# Binding a greasy patch with a charged rim on a BTB domain

This site poses a mixed chemical problem: aromatic and aliphatic side chains lie close to charged ones. A binder has to cover the nonpolar surface while leaving each charge either a partner or access to water. The target is a BTB domain-containing protein from Ictaluridae, possibly just one domain of it, and the binder is a helical minibinder of 91 residues.

Target sequence: MNYYSYSSQLCDVIIEVEGTHFHAHRSVLCELSPYFRALFVRWNSPGQFIYTIPGVAQKIMKSIIQYGYSQRIRITRKNVQALLEAADYLLVEDIVHLCGQFLEK

Starting binder: SEEERKKLEESIKAINFLKPYIDALMEMAKNPTESQRKKILSQLDKAIELAKKGNVNPKAIEHLEKARELFKNGKPHEDVGKELEAARDLL

Folding the sequences together gives this model.
């Protein structure tokens, strides 16, 4: 049984960034950031499954969401500033910290 | 016009993002560590920047700026929270 193919069928939320849809789990995003916790607990509209996040590039959002699942993120000289800005914007403290450590090198 | 429609859509997107963002900041501000205080201050600046770019209610922006000043100056989190709540409610 392919564990990963079955987890995509259990997704309960869509994050839309720059017209791209990312299927995810609310519980994963809530653990990732207090922003998503507030969004899904207090500001959830009945029946709303798609949430648009302005001001974040789709490649960066993909990396942040994947971090929520794997606890791993690829930080490079090319992406660190965009990752830091987006993580700070979305209140993802783990990634802000990792970007800070990368930049101290 | 199409230009006015796009402007309105950007404002609505900013408002919808800001409301849960402000709620998250209110919670984080209740008992922050010293390292968290620096981060929260930066994130209050981001909220103000987004609100300005989204052309939201200027009174909401004033409340965000007041919340930032109160937080920077170490004022009680209840006072910071009242300003953040006022900003959120005016969005």
């Amino acid at each position: 049984m392919n564990y990963y193919s079955y987890s995509s069928q259990l997704c309960d939320v869509i994050i839309e960034v720059e017209g791209t849809h990312f299927h995810a789990h609310r519980s994963v995003l809530c653990e990732l950031s207090p922003y998503f916790r507030a969004l899904f607990v207090r500001w959830n509209s009945p029946g709303q499954f798609i949430y648009t996040i302005p001001g974040v590039a789709q490649k960066i959002m993909k990396s942040i969401i994947q971090y929520g699942y794997s606890q791993r993120i690829r930080i490079t000289r090319k992406n660190v500033q965009a990752l830091l800005e987006a993580a700070d914007y979305l209140l993802v403290e783990d990634i802000v910290h990792l970007c800070g450590q990368f930049l101290e090198k | 016009s199409e230009e006015e429609r796009k402007k309105l859509e950007e404002s609505i997107k900013a408002i919808n993002f800001l409301k849960p963002y402000i709620d998250a900041l209110m919670e984080m501000a209740k008992n922050p560590t010293e390292s968290q205080r620096k981060k929260i201050l930066s994130q209050l600046d981001k909220a103000i920047e987004l609100a300005k770019k989204g052309n939201v209610n200027p009174k909401a922006i004033e409340h965000l700026e007041k919340a930032r000043e109160l937080f920077k100056n170490g004022k009680p989190h209840e006072d910071v929270g009242k300003e953040l709540e006022a900003a959120r409610d005016l969005l």

All structures and outcomes here are computed, and none has been measured experimentally.

In the starting model, binder helix 1 lays F17, P20, Y21 and A24 against the nonpolar patch around target Y35, while binder D23 pairs with target R42. Helix 2 faces the target's acidic D88 and E93. Each trial edits the running best, which is initially this design.

## The edges of the site

Trial 1 makes K13R, and the binder bearing it is predicted to perform like the running best. Lysine and arginine both rest against target P54, plausibly through the methylene stem they share. Binder L50 loses its contact with target Y89 at no apparent cost. K13 stays.

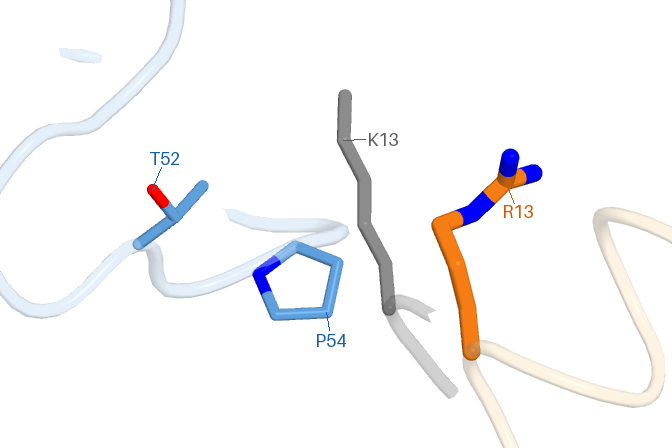
K13R beside target T52 and P54, with the old side chain gray, the new one orange and target residues blue. In every panel, a dashed line is a polar contact in that particular model; the description keeps to bonds found in a majority of the models.

The short version for trial 2, K46E: binding is predicted to be worse. Binder K46 only grazes target D88, and with glutamate there the model cannot place the binder reliably. Swapping a positive charge for a negative one near an aspartate probably turns weak attraction into repulsion. The edit is dropped.

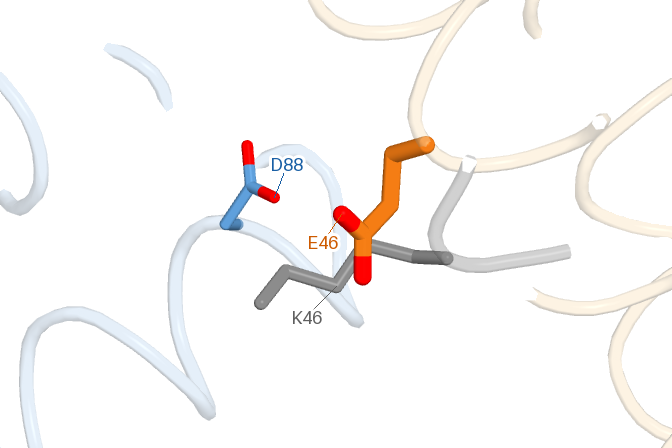
K46E near target D88.

## Helix 1 and the nonpolar patch

Trial 3 combines F17M and K19A, which I read as a loss for predicted binding. Binder F17 had touched target Y35, I53, P54, Y89 and L90, and binder K19 had lain against target W43. The variant has no dependable pose. Losing either the ring or the long lysine stem could cost packing, but the trial cannot separate them. Neither edit is kept.

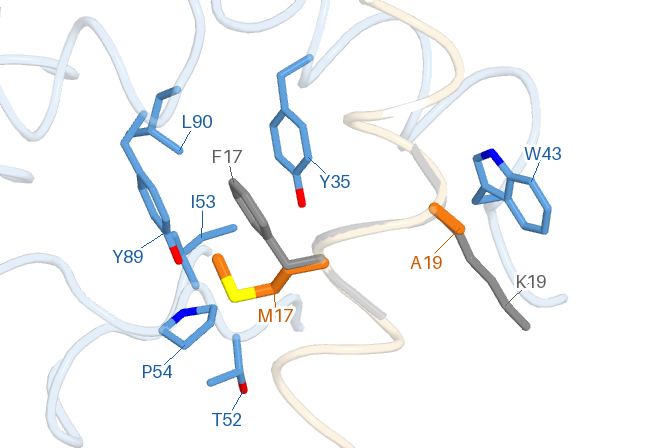
F17M and K19A, laid onto the earlier pose, with target Y35, W43, T52, I53, P54, Y89 and L90.

For the A14R variant of trial 4, we'd expect binding to be much stronger than the running best's. Neither residue at binder position 14 makes a steady target contact, and the only change elsewhere is that binder L50 leaves target Y89. The contacts do not explain the gain. A14R joins the running best.

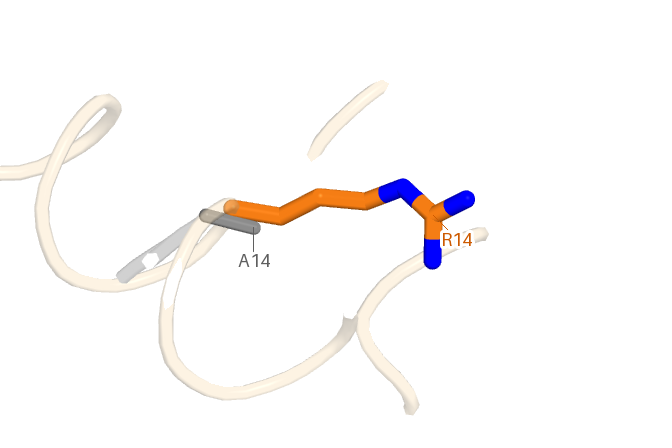
A14R, with no target residue close enough to draw.

A quick pass on trial 5, Y21E: it seems to hurt predicted binding badly. Binder Y21 packs against target Y35 and L91, whereas the glutamate variant finds no reliable placement. A carboxylate is costly to strip of water, and these neighbors probably offer little in return. Y21 stays.

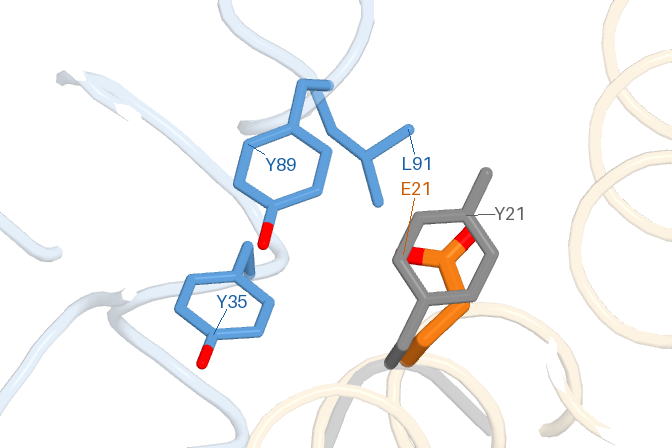
Y21E, laid onto the earlier pose, with target Y35, Y89 and L91.

Trial 6 is A24Q, and the computed call is far worse. Binder A24 sits against target P34, and with glutamine the binding mode becomes uncertain. The likely reading is that a methyl group fits here and a longer, polar side chain does not. Alanine is retained.

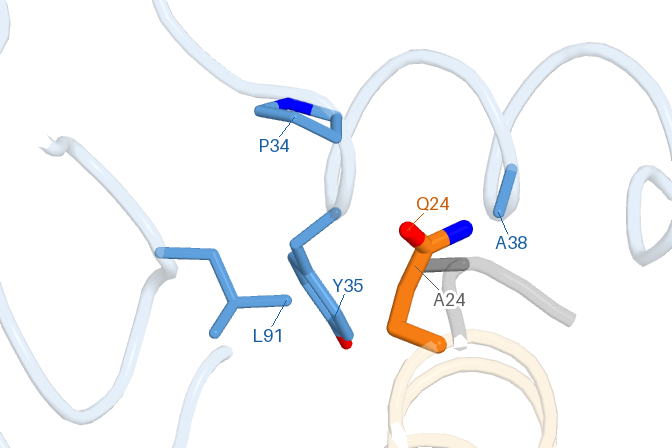
A24Q among target P34, Y35, A38 and L91.

In trial 7, the binder bearing F17I is predicted to underperform the running best by a wide margin. Binder F17 now contacts target Y35, P54 and Y89, and the isoleucine variant has no trustworthy pose. Isoleucine is nonpolar too, so shape probably matters: a short, branched chain cannot reproduce a ring's reach and flat face. The edit is discarded.

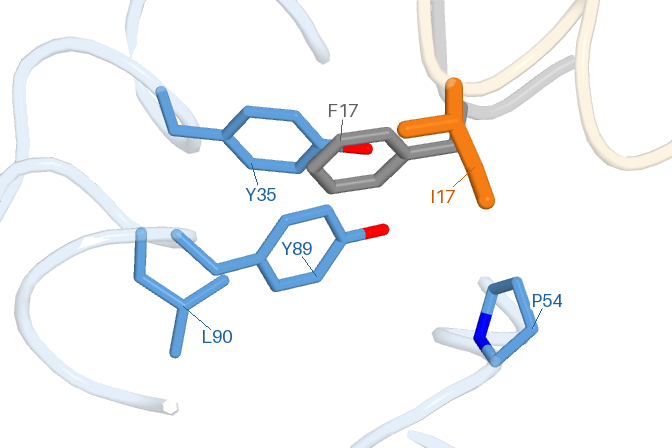
F17I with target Y35, P54, Y89 and L90.

The short version for trial 8, Y21D: much worse binding is expected. The ring that met target Y35 and L91 is gone, and again the model cannot settle the binder. Aspartate presumably shares glutamate's difficulty on this nonpolar surface. It is not kept.

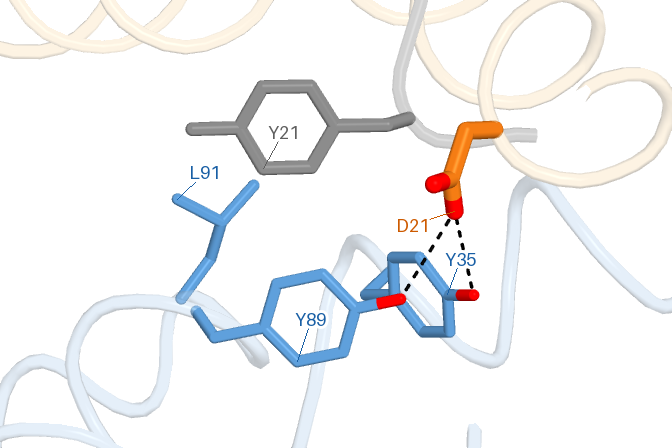
Y21D with target Y35, Y89 and L91.

## Helix 2 at the acidic rim

Trial 9 makes K39R, which I see as a large gain for predicted binding. Binder K39 packs against target E93 and forms a salt bridge with it. Arginine preserves both and also reaches target V96, while binder Q36 gains a hydrogen bond to E93. The longer side chain and its broad guanidinium group may cover this rim more fully. The running best now carries A14R and K39R.

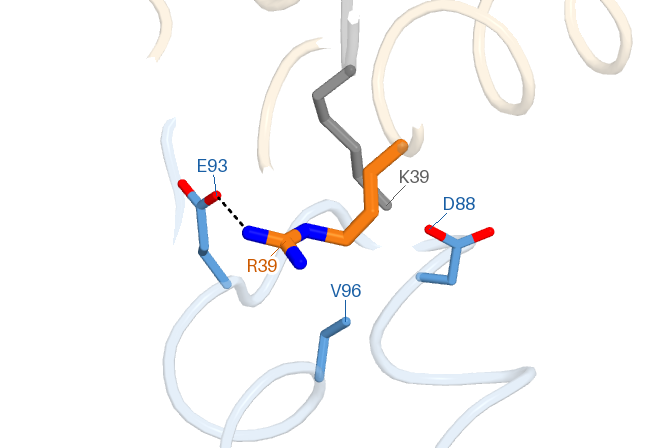
K39R with target D88, E93 and V96.

## In and around the central contact

For the L18Y variant of trial 10, we'd expect binding to be far weaker than the running best's. Binder position 18 has no steady target contact with either residue, yet the pose shifts. Binder K13, Y21 and L25 gain contacts with target T52, Y89 and L91, respectively. Meanwhile binder R39 loses its salt bridge to E93 and its contact with V96, and Q36 loses its hydrogen bond. The bulkier ring may disturb the binder's own packing. L18 stays.

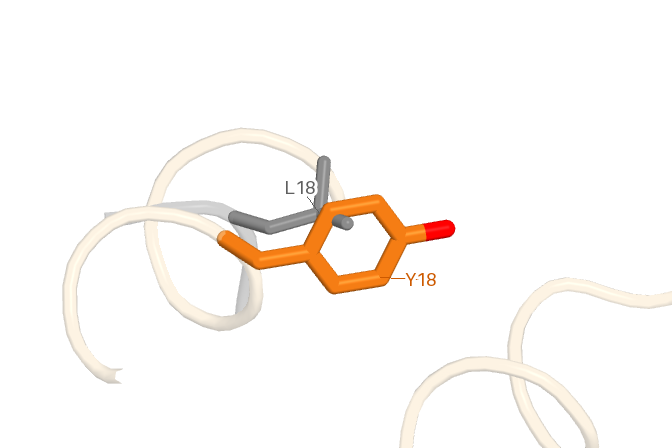
L18Y, with no target residue near enough to show.

A quick pass on trial 11, G81I: it seems neutral for predicted binding. This position on binder helix 4 makes no steady target contact before or after, so the added bulk apparently has nothing to engage. The running best is unchanged.

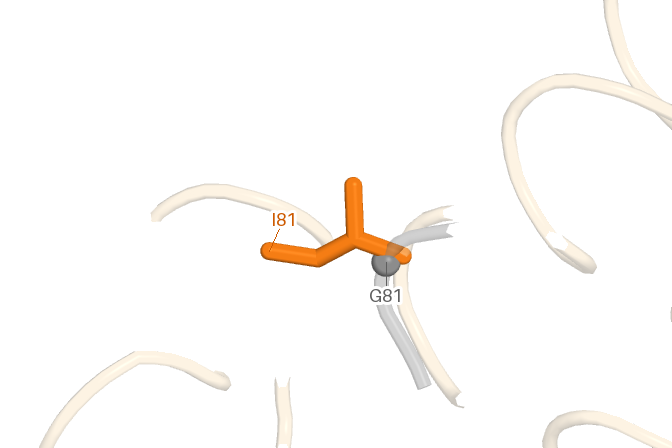
G81I, with no target residue within drawing range.

Trial 12 is Y21I, and the computed call is far worse. Isoleucine still touches target Y35 and L91. Binder F17 even gains target I53, and binder K46 forms a salt bridge with target D88. The contacts alone do not explain the loss, but together with Y21E and Y21D it suggests that the position needs tyrosine's large ring, beyond simple greasiness. The edit is dropped.

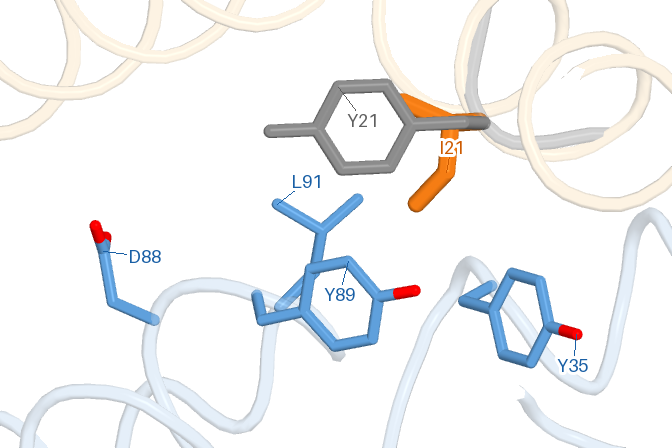
Y21I with target Y35, D88, Y89 and L91.

In trial 13, the binder bearing P20A is predicted to underperform the running best. Binder P20 nestles among target Y35, A38, L39 and W43, and alanine no longer reaches A38. Binder Y21 also loses target Y35, although binder K13 gains target T52. Alanine usually suits a helix better, but proline's ring probably fills this spot more completely. P20 stays.

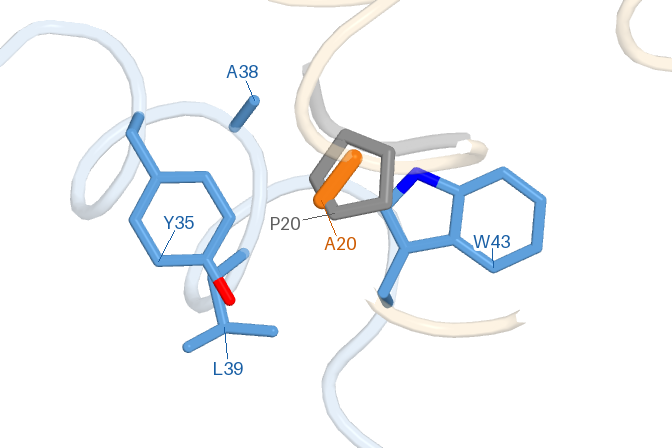
P20A among target Y35, A38, L39 and W43.

The short version for trial 14, M28E: binding is predicted to be much worse. Binder M28 packs against target P34, while glutamate gives up that contact and lies close to target E93. Lost packing and repulsion between like charges probably both contribute. Methionine is retained.

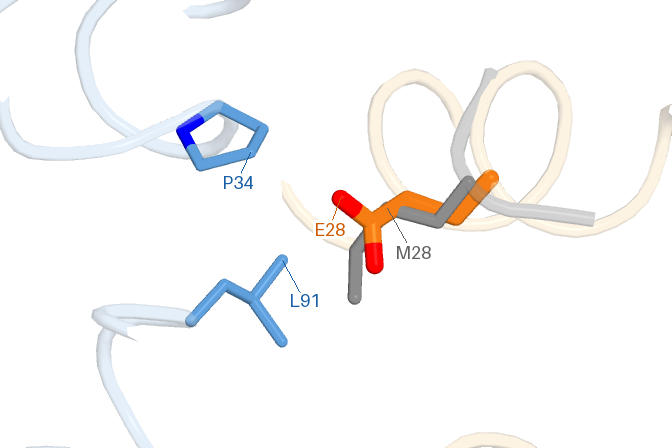
M28E with target P34 and L91.

Trial 15 pairs M28E with G81I, and to my eye this is a large loss for predicted binding. Binder E28 again sits near target E93, and binder I81 has no steady contact. Given the two single edits, the glutamate is the likely cause. Neither is kept.

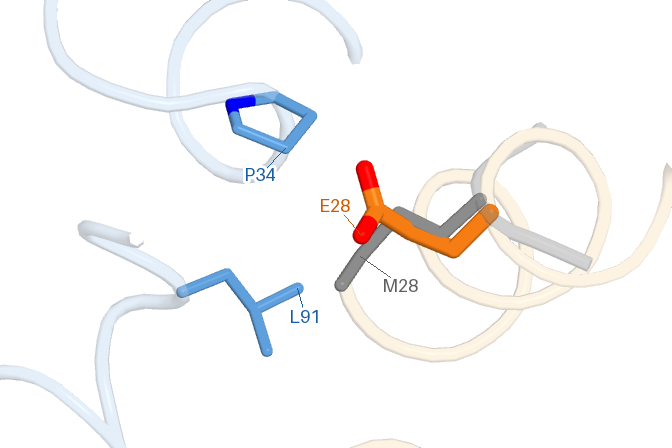
M28E from the paired edit, with target P34 and L91.

## The acidic rim and the W43 pocket

Trial 16 combines R39K and Q43R, and we'd expect binding to be stronger than the running best's. Back to lysine, binder position 39 keeps its salt bridge with target E93 but loses its packing on E93 and V96, and binder Q36 loses its hydrogen bond. Binder Q43 had hydrogen-bonded to target D88. Arginine there forms salt bridges with both D88 and E93 and still packs against target L91.

This variant differs from the trial 4 design only by Q43R, so that edit accounts for the predicted advance over it, probably by serving both acids at once. Both edits are carried forward.

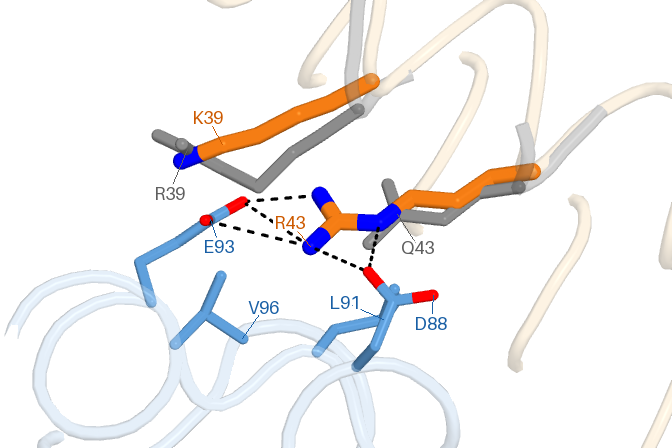
Q43R and R39K with target D88, L91, E93 and V96.

A quick pass on trial 17, P20A in this new background: it seems to hurt predicted binding. Alanine keeps target Y35 and L39 but loses both A38 and W43, and binder Y21 again parts from Y35. The repeat supports the idea that proline fills the space better. The edit is dropped.

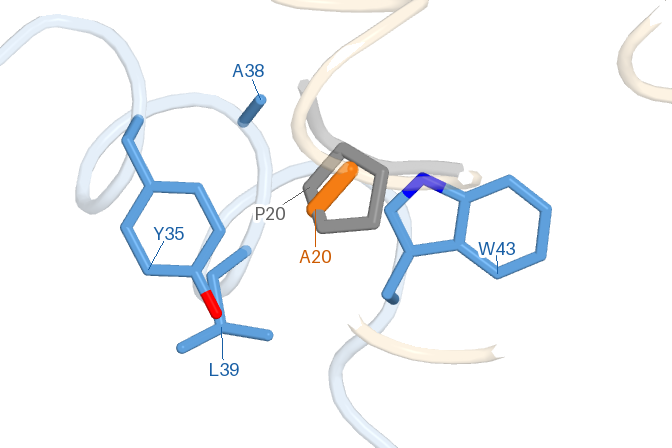
P20A with target Y35, A38, L39 and W43.

## What this target wants from a binder

The overall best is the trial 16 design, which differs from the start by A14R and Q43R. It is predicted to bind far better than the start, and its interface is modeled with confidence.

Final binder: SEEERKKLEESIKRINFLKPYIDALMEMAKNPTESQRKKILSRLDKAIELAKKGNVNPKAIEHLEKARELFKNGKPHEDVGKELEAARDLL

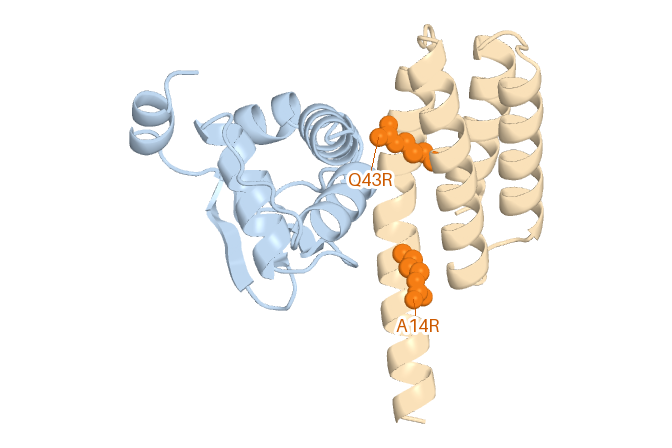
The final complex, with the target pale blue, the binder pale orange and side chains that differ from the start as orange spheres.

On the nonpolar patch, the predictions favor shaped side chains from binder helix 1. Aromatic F17 meets target Y35, P54 and Y89, and aromatic Y21 meets Y35 and L91. P20 fills the space among Y35, A38, L39 and W43, small A24 fits against P34, and nonpolar M28 ends up on L91.

At the acidic rim, they favor positive charge, with binder R43 bridging target D88 and E93 and binder K39 also pairing with E93. Arginine at 39 helps alongside Q43 but is untested with R43. Binder D23 engages target R42 and W43, though it is never varied. R14 is favored for reasons the contacts do not reveal.

The predictions argue against acids at binder positions 21, 28 and 46, isoleucine in place of either aromatic ring, alanine at 20, glutamine at 24 and tyrosine at 18.